The binder, a nanobody, covers a patch of a DUF2750 domain-containing protein from Geodermatophilus sp. TF02-6. This surface comprises two helical stretches and the strands and loops beside them. All structures and binding effects here are computed from modelled interfaces, not measured.

Target: MHQGPQRRSPVPQERLWRQVAAQRGLWGWGDADGVVPWSDDEGREAVPLWTSPEPAEAESRAGAEPGEAPVFLDLDTLLDAVGDWLAAGVTLATLRSEDGRRLPVPLGPS

Starting nanobody: QVQLVESGGGLVQAGGSLRLSCAASGSISKAVFMGWYRQAPGKQRELVAAIFLGILTMYADSVKGRFTLSRDNAKNTVYLQMNSLKPEDTAVYYCNVGDPEDYWGQGTQVTVSS

The predicted pose of the binder on its target:
């Protein structure tokens, strides 16, 4: 039995997918020139995409350049951006949630 | 209005394969969510696999490596290829398409015998 006010729980994977569908887009980190992939320590590139702007801010602000902020990519913008990323050889995104989960997801049509 | 018709369910031995199809009566090319849920008796419905935003394909951990989601926009059809089936995959499988409103099929039964 839970005691007291509602406790914070991890967001289930299904809830994450439904949130993405409901908002018709994803958040990235960038500026007027767009959102760019991040590289890991092994040089593998992935586009960080968040389900909400708060974790995008929390993960990105410390290393941010002036003018960078959370950027909402609606469905049409995201589809166009994926085309550009695939053309540049970037085939992976990392879907990120408020609870710190990071899910690698392939970009492109299945 | 979009109507969804599932097919391809049935009885199969453990380790076998089935391919589910979900035919939509209208265009699904800009649907924000297309996928499959399943529900076993006495359990909550769970998401199995989905394509969202037309570009992101995700799987439940329990089916990764065994199930493959695909679509054919020209035929307005979503597919779920299910390999290496296990008895715990036994459920009614429902197609779901989100385009501001959720549309659901009537479900197709998958039964995996040991």
């Amino acid at each position: 039995m839970h005691q007291g006010p509602q406790r914070r729980s991890p967001v289930p994977q299904e809830r994450l997918w439904r949130q993405v569908a409901a908002q018709r887009g994803l958040w990235g980190w960038g500026d007027a020139d767009g959102v760019v992939p991040w590289s890991d320590d092994e040089g593998r590139e992935a586009v960080p995409l968040w389900t909400s702007p708060e974790p995008a801010e929390a993960e990105s602000r410390a290393g941010a350049e002036p003018g960078e902020a959370p950027v909402f990519l609606d469905l049409d913008t995201l589809l166009d951006a994926v085309g550009d990323w695939l053309a540049a050889g970037v085939t992976l995104a990392t879907l990120r949630s408020e609870d710190g989960r990071r899910l690698p997801v392939p970009l492109g049509p299945s | 209005q979009v109507q969804l018709v599932e097919s391809g369910g049935g009885l199969v031995q453990a380790g076998g394969s089935l391919r589910l199809s979900c035919a939509a009566s209208g265009s699904i090319s800009k649907a924000v969510f297309m996928g499959w849920y399943r529900q076993a008796p006495g359990k909550q419905r769970e998401l199995v696999a989905a394509i969202f935003l037309g570009i992101l394909t995700m799987y439940a951990d329990s089916v990764k490596g065994r199930f493959t989601l695909s679509r054919d926009n020209a035929k307005n059809t979503v597919y779920l290829q299910m390999n290496s089936l296990k008895p715990e995959d036994t459920a009614v499988y429902y197609c779901n398409v989100g385009d501001p409103e959720d549309y659901w099929g009537q479900g197709t039964q998958v039964t995996v015998s040991s």

Numbering runs sequentially along each chain rather than following an antibody scheme. Every replacement is made in the binder, on the current lead, which is the best design so far. Replacements carry forward only when a design takes the lead.

## Design 1

Problem: What do Thr57 to Leu in CDR2 and Pro100 to Glu in CDR3 do to predicted binding?

Solution: They strengthen it greatly, and this becomes the current lead. Thr57 only grazes target Pro106, whereas Leu57 forms a backbone hydrogen bond with it and rests against target Pro106, Leu107 and Gly108. Glu100 finds no steady partner. The pose shifts, costing binder Tyr37 and Asp102 their links to target Arg18. The new loop contacts may explain the gain, but neither replacement is tested alone.

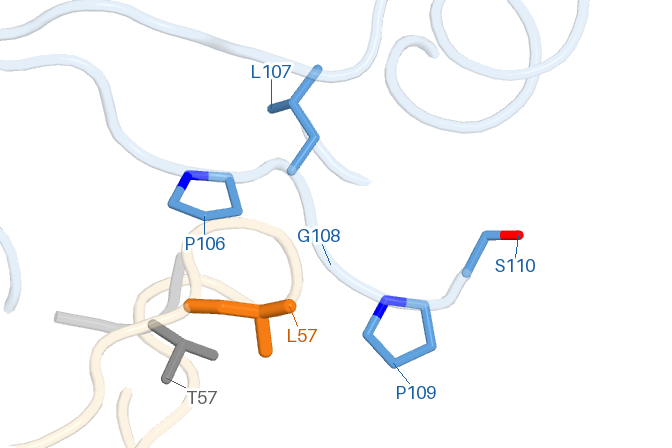
Thr57 to Leu beside target Pro106 through Ser110, with the old side chain gray, the new one orange and target residues blue. Dashes in these pictures mark polar contacts in a single prediction; the description keeps to bonds found in a majority of the models.

## Design 2

Problem: Does Phe52 to Val in CDR2 sacrifice binding strength?

Solution: No, predicted strength improves greatly, giving a new lead. Phe52 touches only target Trp17, while the smaller Val52 reaches Trp17, Val20 and Ala21. Binder Phe33 gains target Arg18 and Ala21, and binder Tyr37 hydrogen-bonds to target Glu14. Removing the bulky ring probably lets the binder settle closer to this helix.

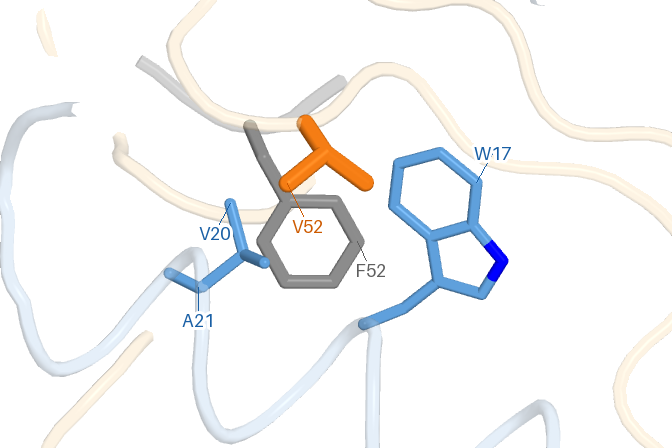
Phe52 to Val with target Trp17, Val20 and Ala21.

## Design 3

Problem: What is your verdict on Gly54 to Lys, Ile55 to Val and Leu57 to Tyr, all in CDR2: a help, a hindrance or neither?

Solution: A predicted help, and all three carry forward. Lys54 lies against target Leu79 and Ser110, where glycine offers little contact. Val55 retains isoleucine's contacts with target Leu78, Leu79 and Val82 and its backbone bond to Gly108, and adds Ser110. Tyr57 keeps the backbone bond to target Pro106. Fuller coverage of the target's tail may outweigh a lost salt bridge between binder Lys30 and target Asp76, though the credit cannot be divided.

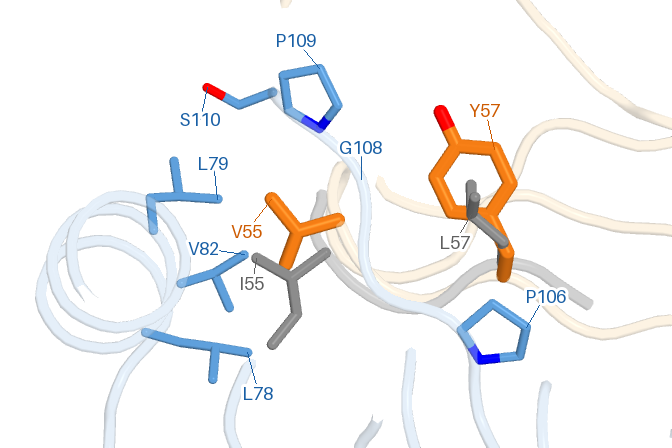
Ile55 to Val and Leu57 to Tyr near target Leu78, Leu79, Val82 and Pro106.

## Design 4

Problem: Leu56 to Val in CDR2: keep or toss, binding-wise?

Solution: Toss; predicted binding worsens sharply. Both side chains touch target Trp17 and Val105, and binder Val55 loses target Ser110, which hardly explains so large a drop. Perhaps leucine's longer reach fills this hydrophobic space better.

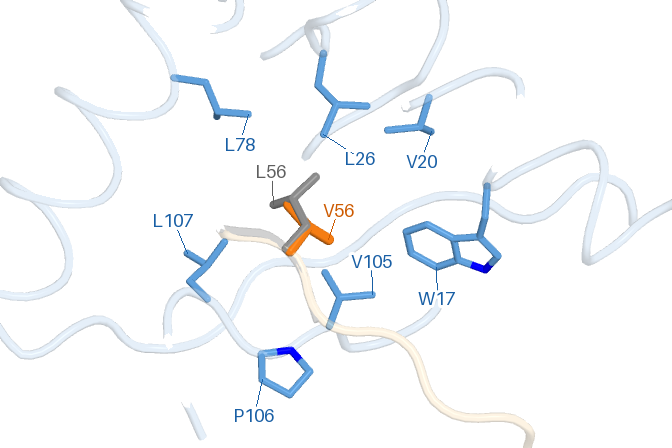
Leu56 to Val with target Trp17 and Val105.

## Design 5

Problem: Say whether Phe33 to His in CDR1, with Val52 to Ile in CDR2, hurts or helps binding.

Solution: The pair is predicted to hurt. Phe33 lies across target Trp17, Arg18 and Ala21, but His33 offers only a hydrogen bond to Arg18. Ile52 keeps valine's partners. Lost nonpolar contact at 33 is a plausible cause, though the pairing leaves that open.

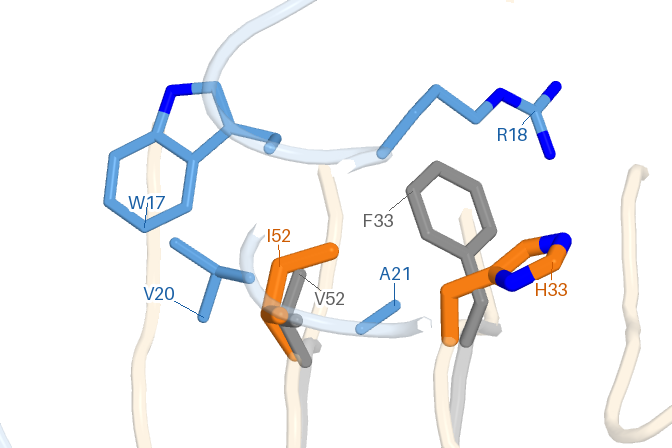
Val52 to Ile and Phe33 to His with target Trp17, Arg18, Val20 and Ala21.

## Design 6

Problem: Is it correct that Val32 to Pro in CDR1, with Val52 to Thr and Lys54 to Gln in CDR2, outperforms the current lead?

Solution: Incorrect; it is predicted to underperform badly. Pro32 still meets target Ala21 and Arg24, but Thr52 loses target Val20 and Ala21, and Gln54 loses target Ser110. Threonine resembles valine in shape, yet its hydroxyl may suit this nonpolar spot poorly. Any of the three could contribute.

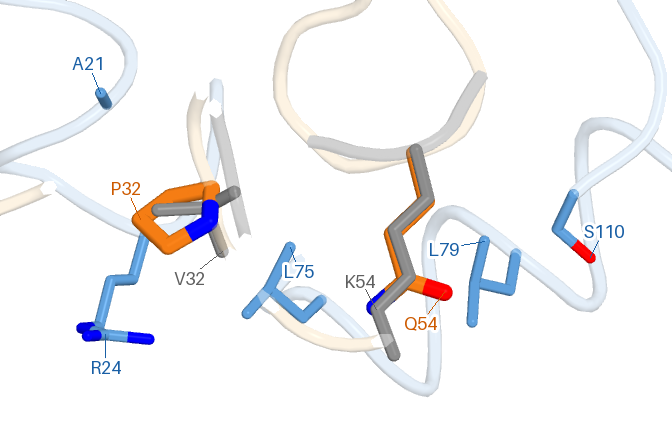
Lys54 to Gln and Val32 to Pro near target Ala21, Arg24, Leu79 and Ser110.

## Design 7

Problem: What do Val55 to Leu and Met58 to Leu, both in CDR2, do to binding?

Solution: They weaken it in the model. Leu55 gains target Val105 but gives up Leu79, Ser110 and the backbone bond to Gly108. Leu58 keeps target Trp17 and loses Gln13, and the pose shifts. Valine and isoleucine at 55 both support the backbone bond, so branching near the backbone may matter.

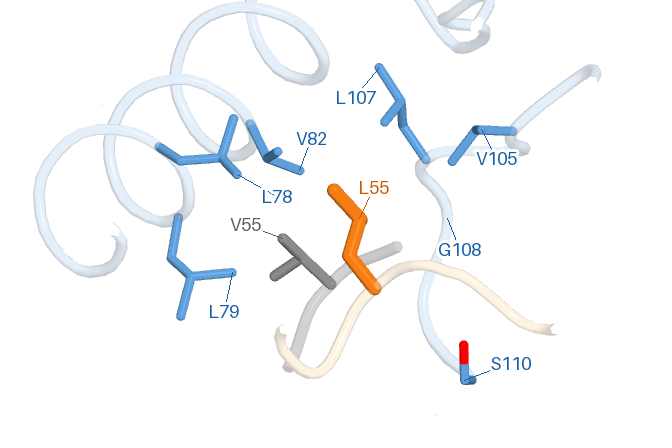
Val55 to Leu among target Leu78, Leu79, Val82, Val105 and Gly108.

## Design 8

Problem: Does combining Phe33 to Val in CDR1 with Val55 to Leu and Leu56 to Asn in CDR2 sacrifice binding strength?

Solution: Yes, the predicted loss is large. The model cannot place this binder reliably, so its contacts are unknown. The original residues meet both target helices and Val105, and altering all three may remove too much hydrophobic support.

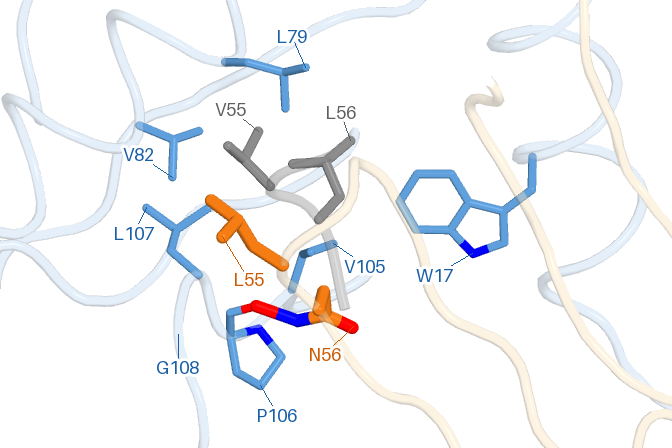
Val55 to Leu and Leu56 to Asn near target Trp17, Leu79, Val82 and Val105.

## Design 9

Problem: Is Asp102 to Asn in CDR3 a help, a hindrance or neither?

Solution: Neither, really, by prediction, so the lead stays. In the current lead, Asp102 again forms a salt bridge with target Arg18. Asn102 substitutes a hydrogen bond, suggesting that a neutral polar partner is enough.

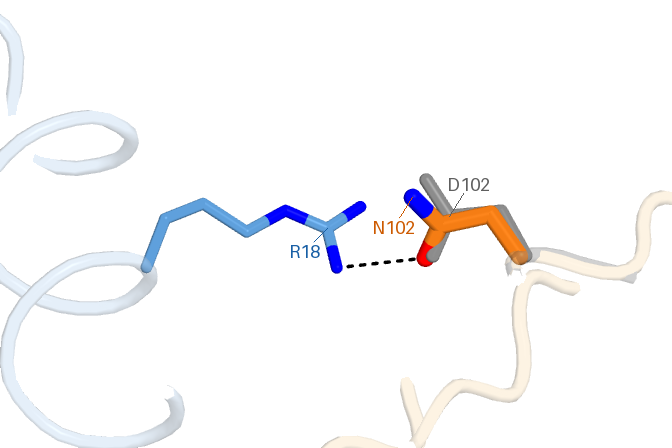
Asp102 to Asn with target Arg18.

## Design 10

Problem: Phe33 to Gln in CDR1, with Val52 to Phe and Tyr59 to Leu in CDR2: keep or toss?

Solution: Toss; modelled binding worsens. Gln33 retains only target Ala21, and Phe52 only target Trp17, undoing the fit seen in Design 2. Leu59 has no steady contact, but Tyr59 merely brushes target Gln13. Thinner packing against the helix at 33 and 52 is the likelier cause.

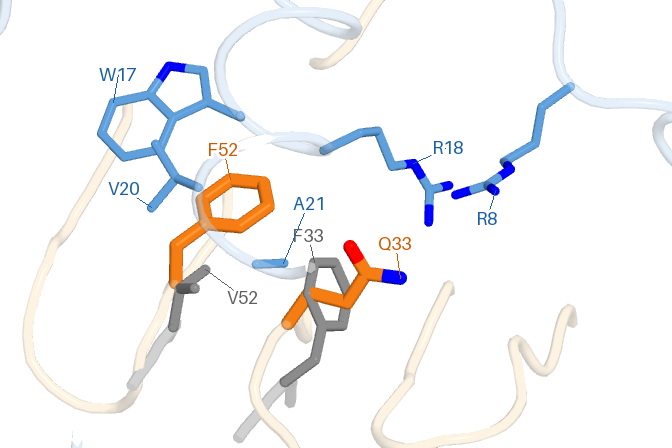
Phe33 to Gln and Val52 to Phe with target Trp17, Arg18, Val20 and Ala21.

## Design 11

Problem: Say whether Phe33 to Ile in CDR1 hurts or helps binding.

Solution: It hurts predicted binding. Ile33 holds target Ala21 but loses Trp17 and Arg18. This replacement stands alone, so hydrophobicity by itself seems insufficient here. Phenylalanine's broad ring probably spans the helix face better.

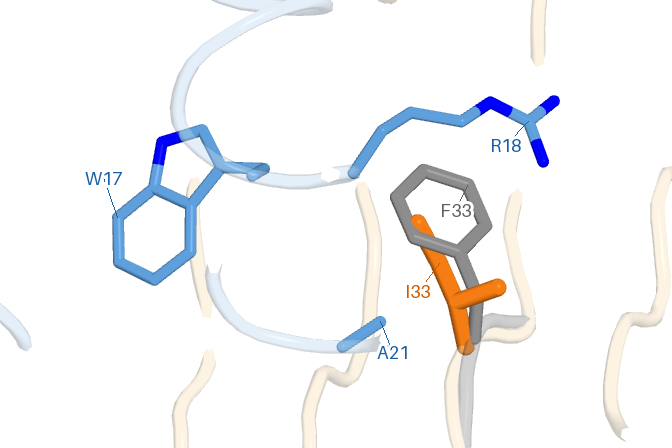
Phe33 to Ile with target Trp17, Arg18 and Ala21.

## Design 12

Problem: Is it correct that Tyr59 to Asn in CDR2 outperforms the current lead?

Solution: Incorrect; predicted performance is on par, and the lead stays. Either side chain only skims target Gln13, so the position appears peripheral. A new hydrogen bond from binder Tyr57 to the backbone of target Pro109 brings no evident benefit.

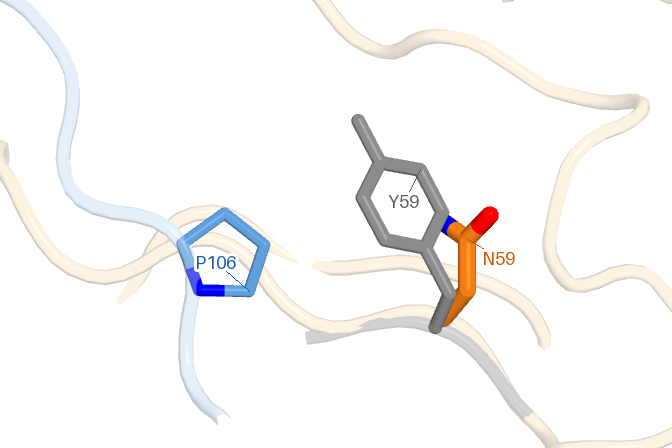
Tyr59 to Asn with target Pro106.

## Design 13

Problem: What do Leu53 to Tyr and Leu56 to Lys, both in CDR2, do to binding?

Solution: They greatly weaken predicted binding. Leu53 nestles among target Val20, Ala21, Arg24, Gly25, Leu75 and Leu78. Tyr53 instead lies against target Leu75, Asp76 and Leu79, hydrogen-bonding to Asp76. Lys56 loses target Val105, and the pose shifts. A bulky ring and a charge probably fit these hydrophobic sites poorly, though their effects cannot be separated.

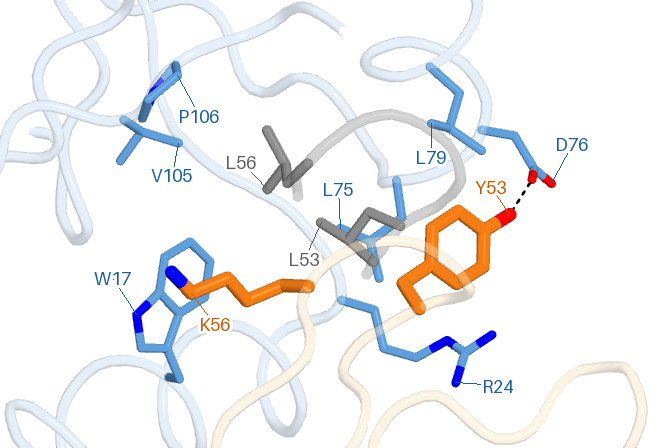
Leu53 to Tyr and Leu56 to Lys near target Trp17, Leu75, Asp76 and Val105.

## Design 14

Problem: Does Val32 to Pro in CDR1, with Lys54 to Gly and Met58 to Tyr in CDR2, sacrifice binding strength?

Solution: Yes, predicted strength falls. Pro32 and Tyr58 keep their predecessors' partners, while Gly54 loses target Ser110 and scarcely reaches Leu79. Binder Phe33 also loses target Trp17. These losses may outweigh the restored salt bridge from binder Lys30 to target Asp76, but no single replacement can be blamed.

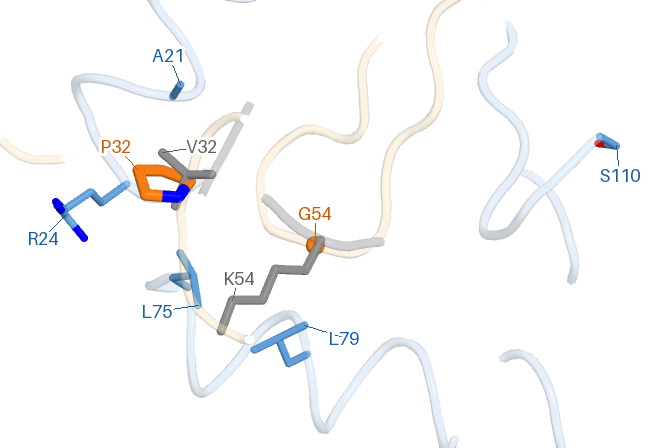
Val32 to Pro and Lys54 to Gly near target Ala21, Arg24, Leu79 and Ser110.

## Design 15

Problem: What is your verdict on Leu53 to Asp in CDR2: a help, a hindrance or neither?

Solution: A major predicted hindrance. Of leucine's partners, Asp53 keeps only target Leu75, and it sits near the like charge of target Asp76. The pose shifts. The cost of burying a carboxylate, together with repulsion, probably keeps it out of the pocket.

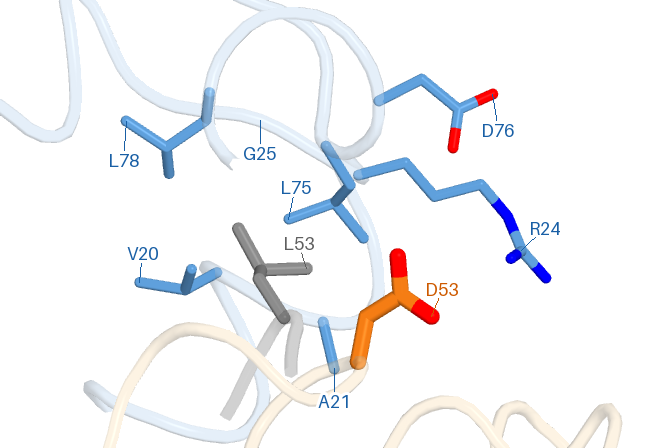
Leu53 to Asp with target Val20, Ala21, Arg24, Leu75, Asp76 and Leu78.

## Design 16

Problem: Asp102 to Pro in CDR3: keep or toss?

Solution: Toss; computed binding worsens. The salt bridge to target Arg18 disappears, and Pro102 finds no steady contact. Since asparagine is tolerated, the cause is probably the missing polar partner or proline's rigid backbone, rather than the lost charge.

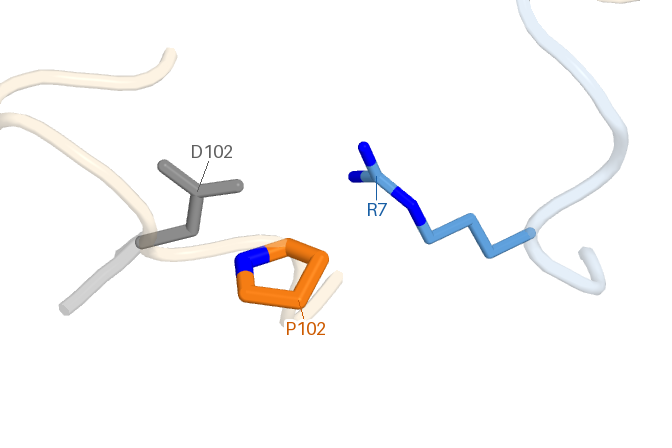
Asp102 to Pro with target Arg7, the old binder laid onto the new pose.

## Design 17

Problem: Say whether Phe33 to Arg in CDR1, with Val52 to Leu and Leu53 to Phe in CDR2, hurts or helps binding.

Solution: It hurts predicted binding severely. Arg33 loses target Trp17 and brings a positive charge close to target Arg18, which loses its hydrogen bond with binder Tyr37. Leu52 and Phe53 keep the same partners as before. Repulsion is a likely contributor, and the added bulk may also cost something.

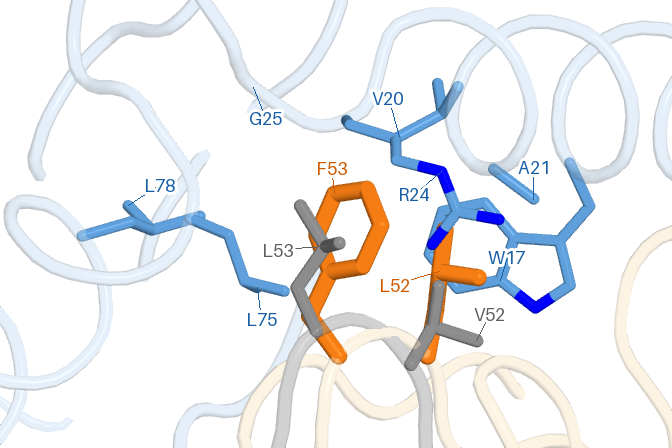
Leu53 to Phe and Val52 to Leu with target Trp17, Val20, Ala21, Leu75 and Leu78.

## Design 18

Problem: Is it correct that Lys54 to Leu with Tyr59 to Thr, both in CDR2, outperforms the current lead?

Solution: Incorrect; the prediction puts them on par, so the lead stays. Leu54 keeps target Ser110 and trades Leu79 for Leu75, while Thr59 makes no steady contact. Position 54 apparently needs no positive charge.

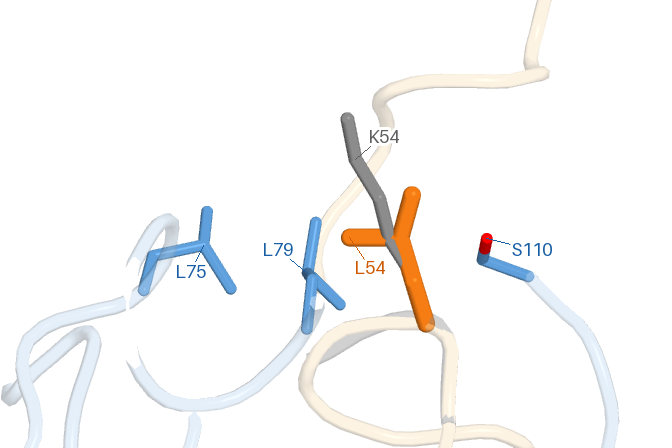
Lys54 to Leu with target Leu75, Leu79 and Ser110.

## Design 19

Problem: What do Leu53 to Phe and Leu56 to Tyr in CDR2, with Asn96 to Trp in CDR3, do to binding?

Solution: They weaken it sharply in the model. The pose shifts, and Phe53 loses target Ala21, Arg24, Gly25 and Leu78 while gaining Trp17 and Leu79. Tyr56 adds target Pro106, but Trp96 forfeits asparagine's hydrogen bond to target Arg18. Together, the three large rings probably crowd the interface.

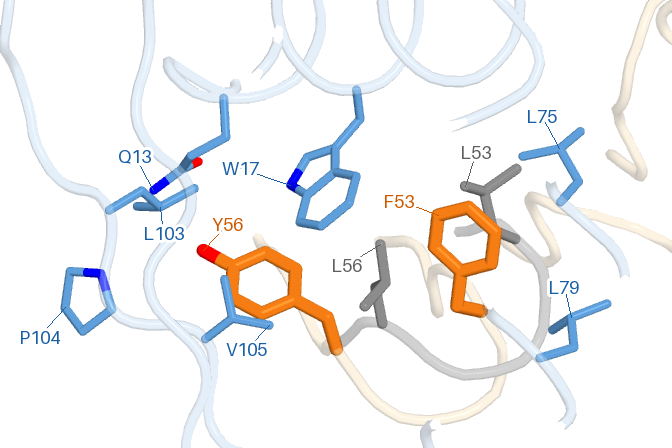
Leu53 to Phe and Leu56 to Tyr near target Trp17, Leu75, Leu79 and Val105.

## What the target wants

The best overall is Design 3, predicted with a confident interface to bind far better than the start. It carries Phe52 to Val, Gly54 to Lys, Ile55 to Val, Thr57 to Tyr and Pro100 to Glu.

Final nanobody: QVQLVESGGGLVQAGGSLRLSCAASGSISKAVFMGWYRQAPGKQRELVAAIVLKVLYMYADSVKGRFTLSRDNAKNTVYLQMNSLKPEDTAVYYCNVGDEEDYWGQGTQVTVSS

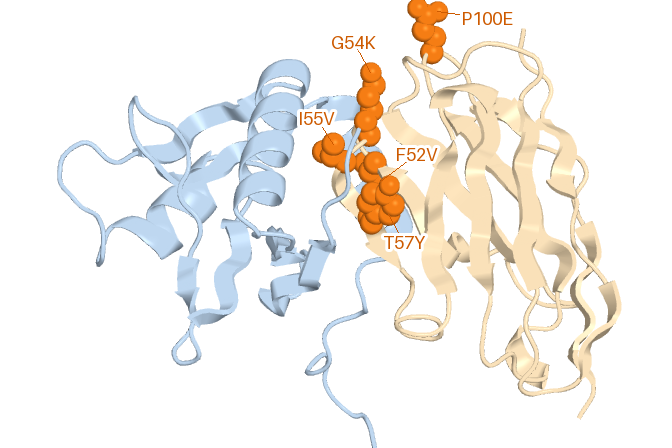
The whole final complex, with the target pale blue, the binder pale orange and the side chains that differ from the start as orange spheres.

The predictions favor a closely fitted hydrophobic CDR2. That means compact Val52 against target Trp17, Val20 and Ala21, Leu53 in the pocket between the helices, and Leu56 against target Trp17 and Val105. Binder Val55 and Tyr57 fasten the target's tail through backbone bonds to Gly108 and Pro106. In CDR1, Phe33 is favored for spanning the helix face.

Around this core, the predictions favor polar partners for target Arg18, supplied by binder Tyr37, Asn96 and either Asp or Asn at 102. Binder position 54 accepts Lys or Leu, and 59 is permissive.

The models argue against a ring at binder position 52, a negative charge at 53, a shortened side chain at 56, losing phenylalanine at 33 and proline at 102. Less certainly, because they appear only in combinations, rings at 53 or 56, leucine at 55 and a positive charge beside target Arg18 are also best avoided.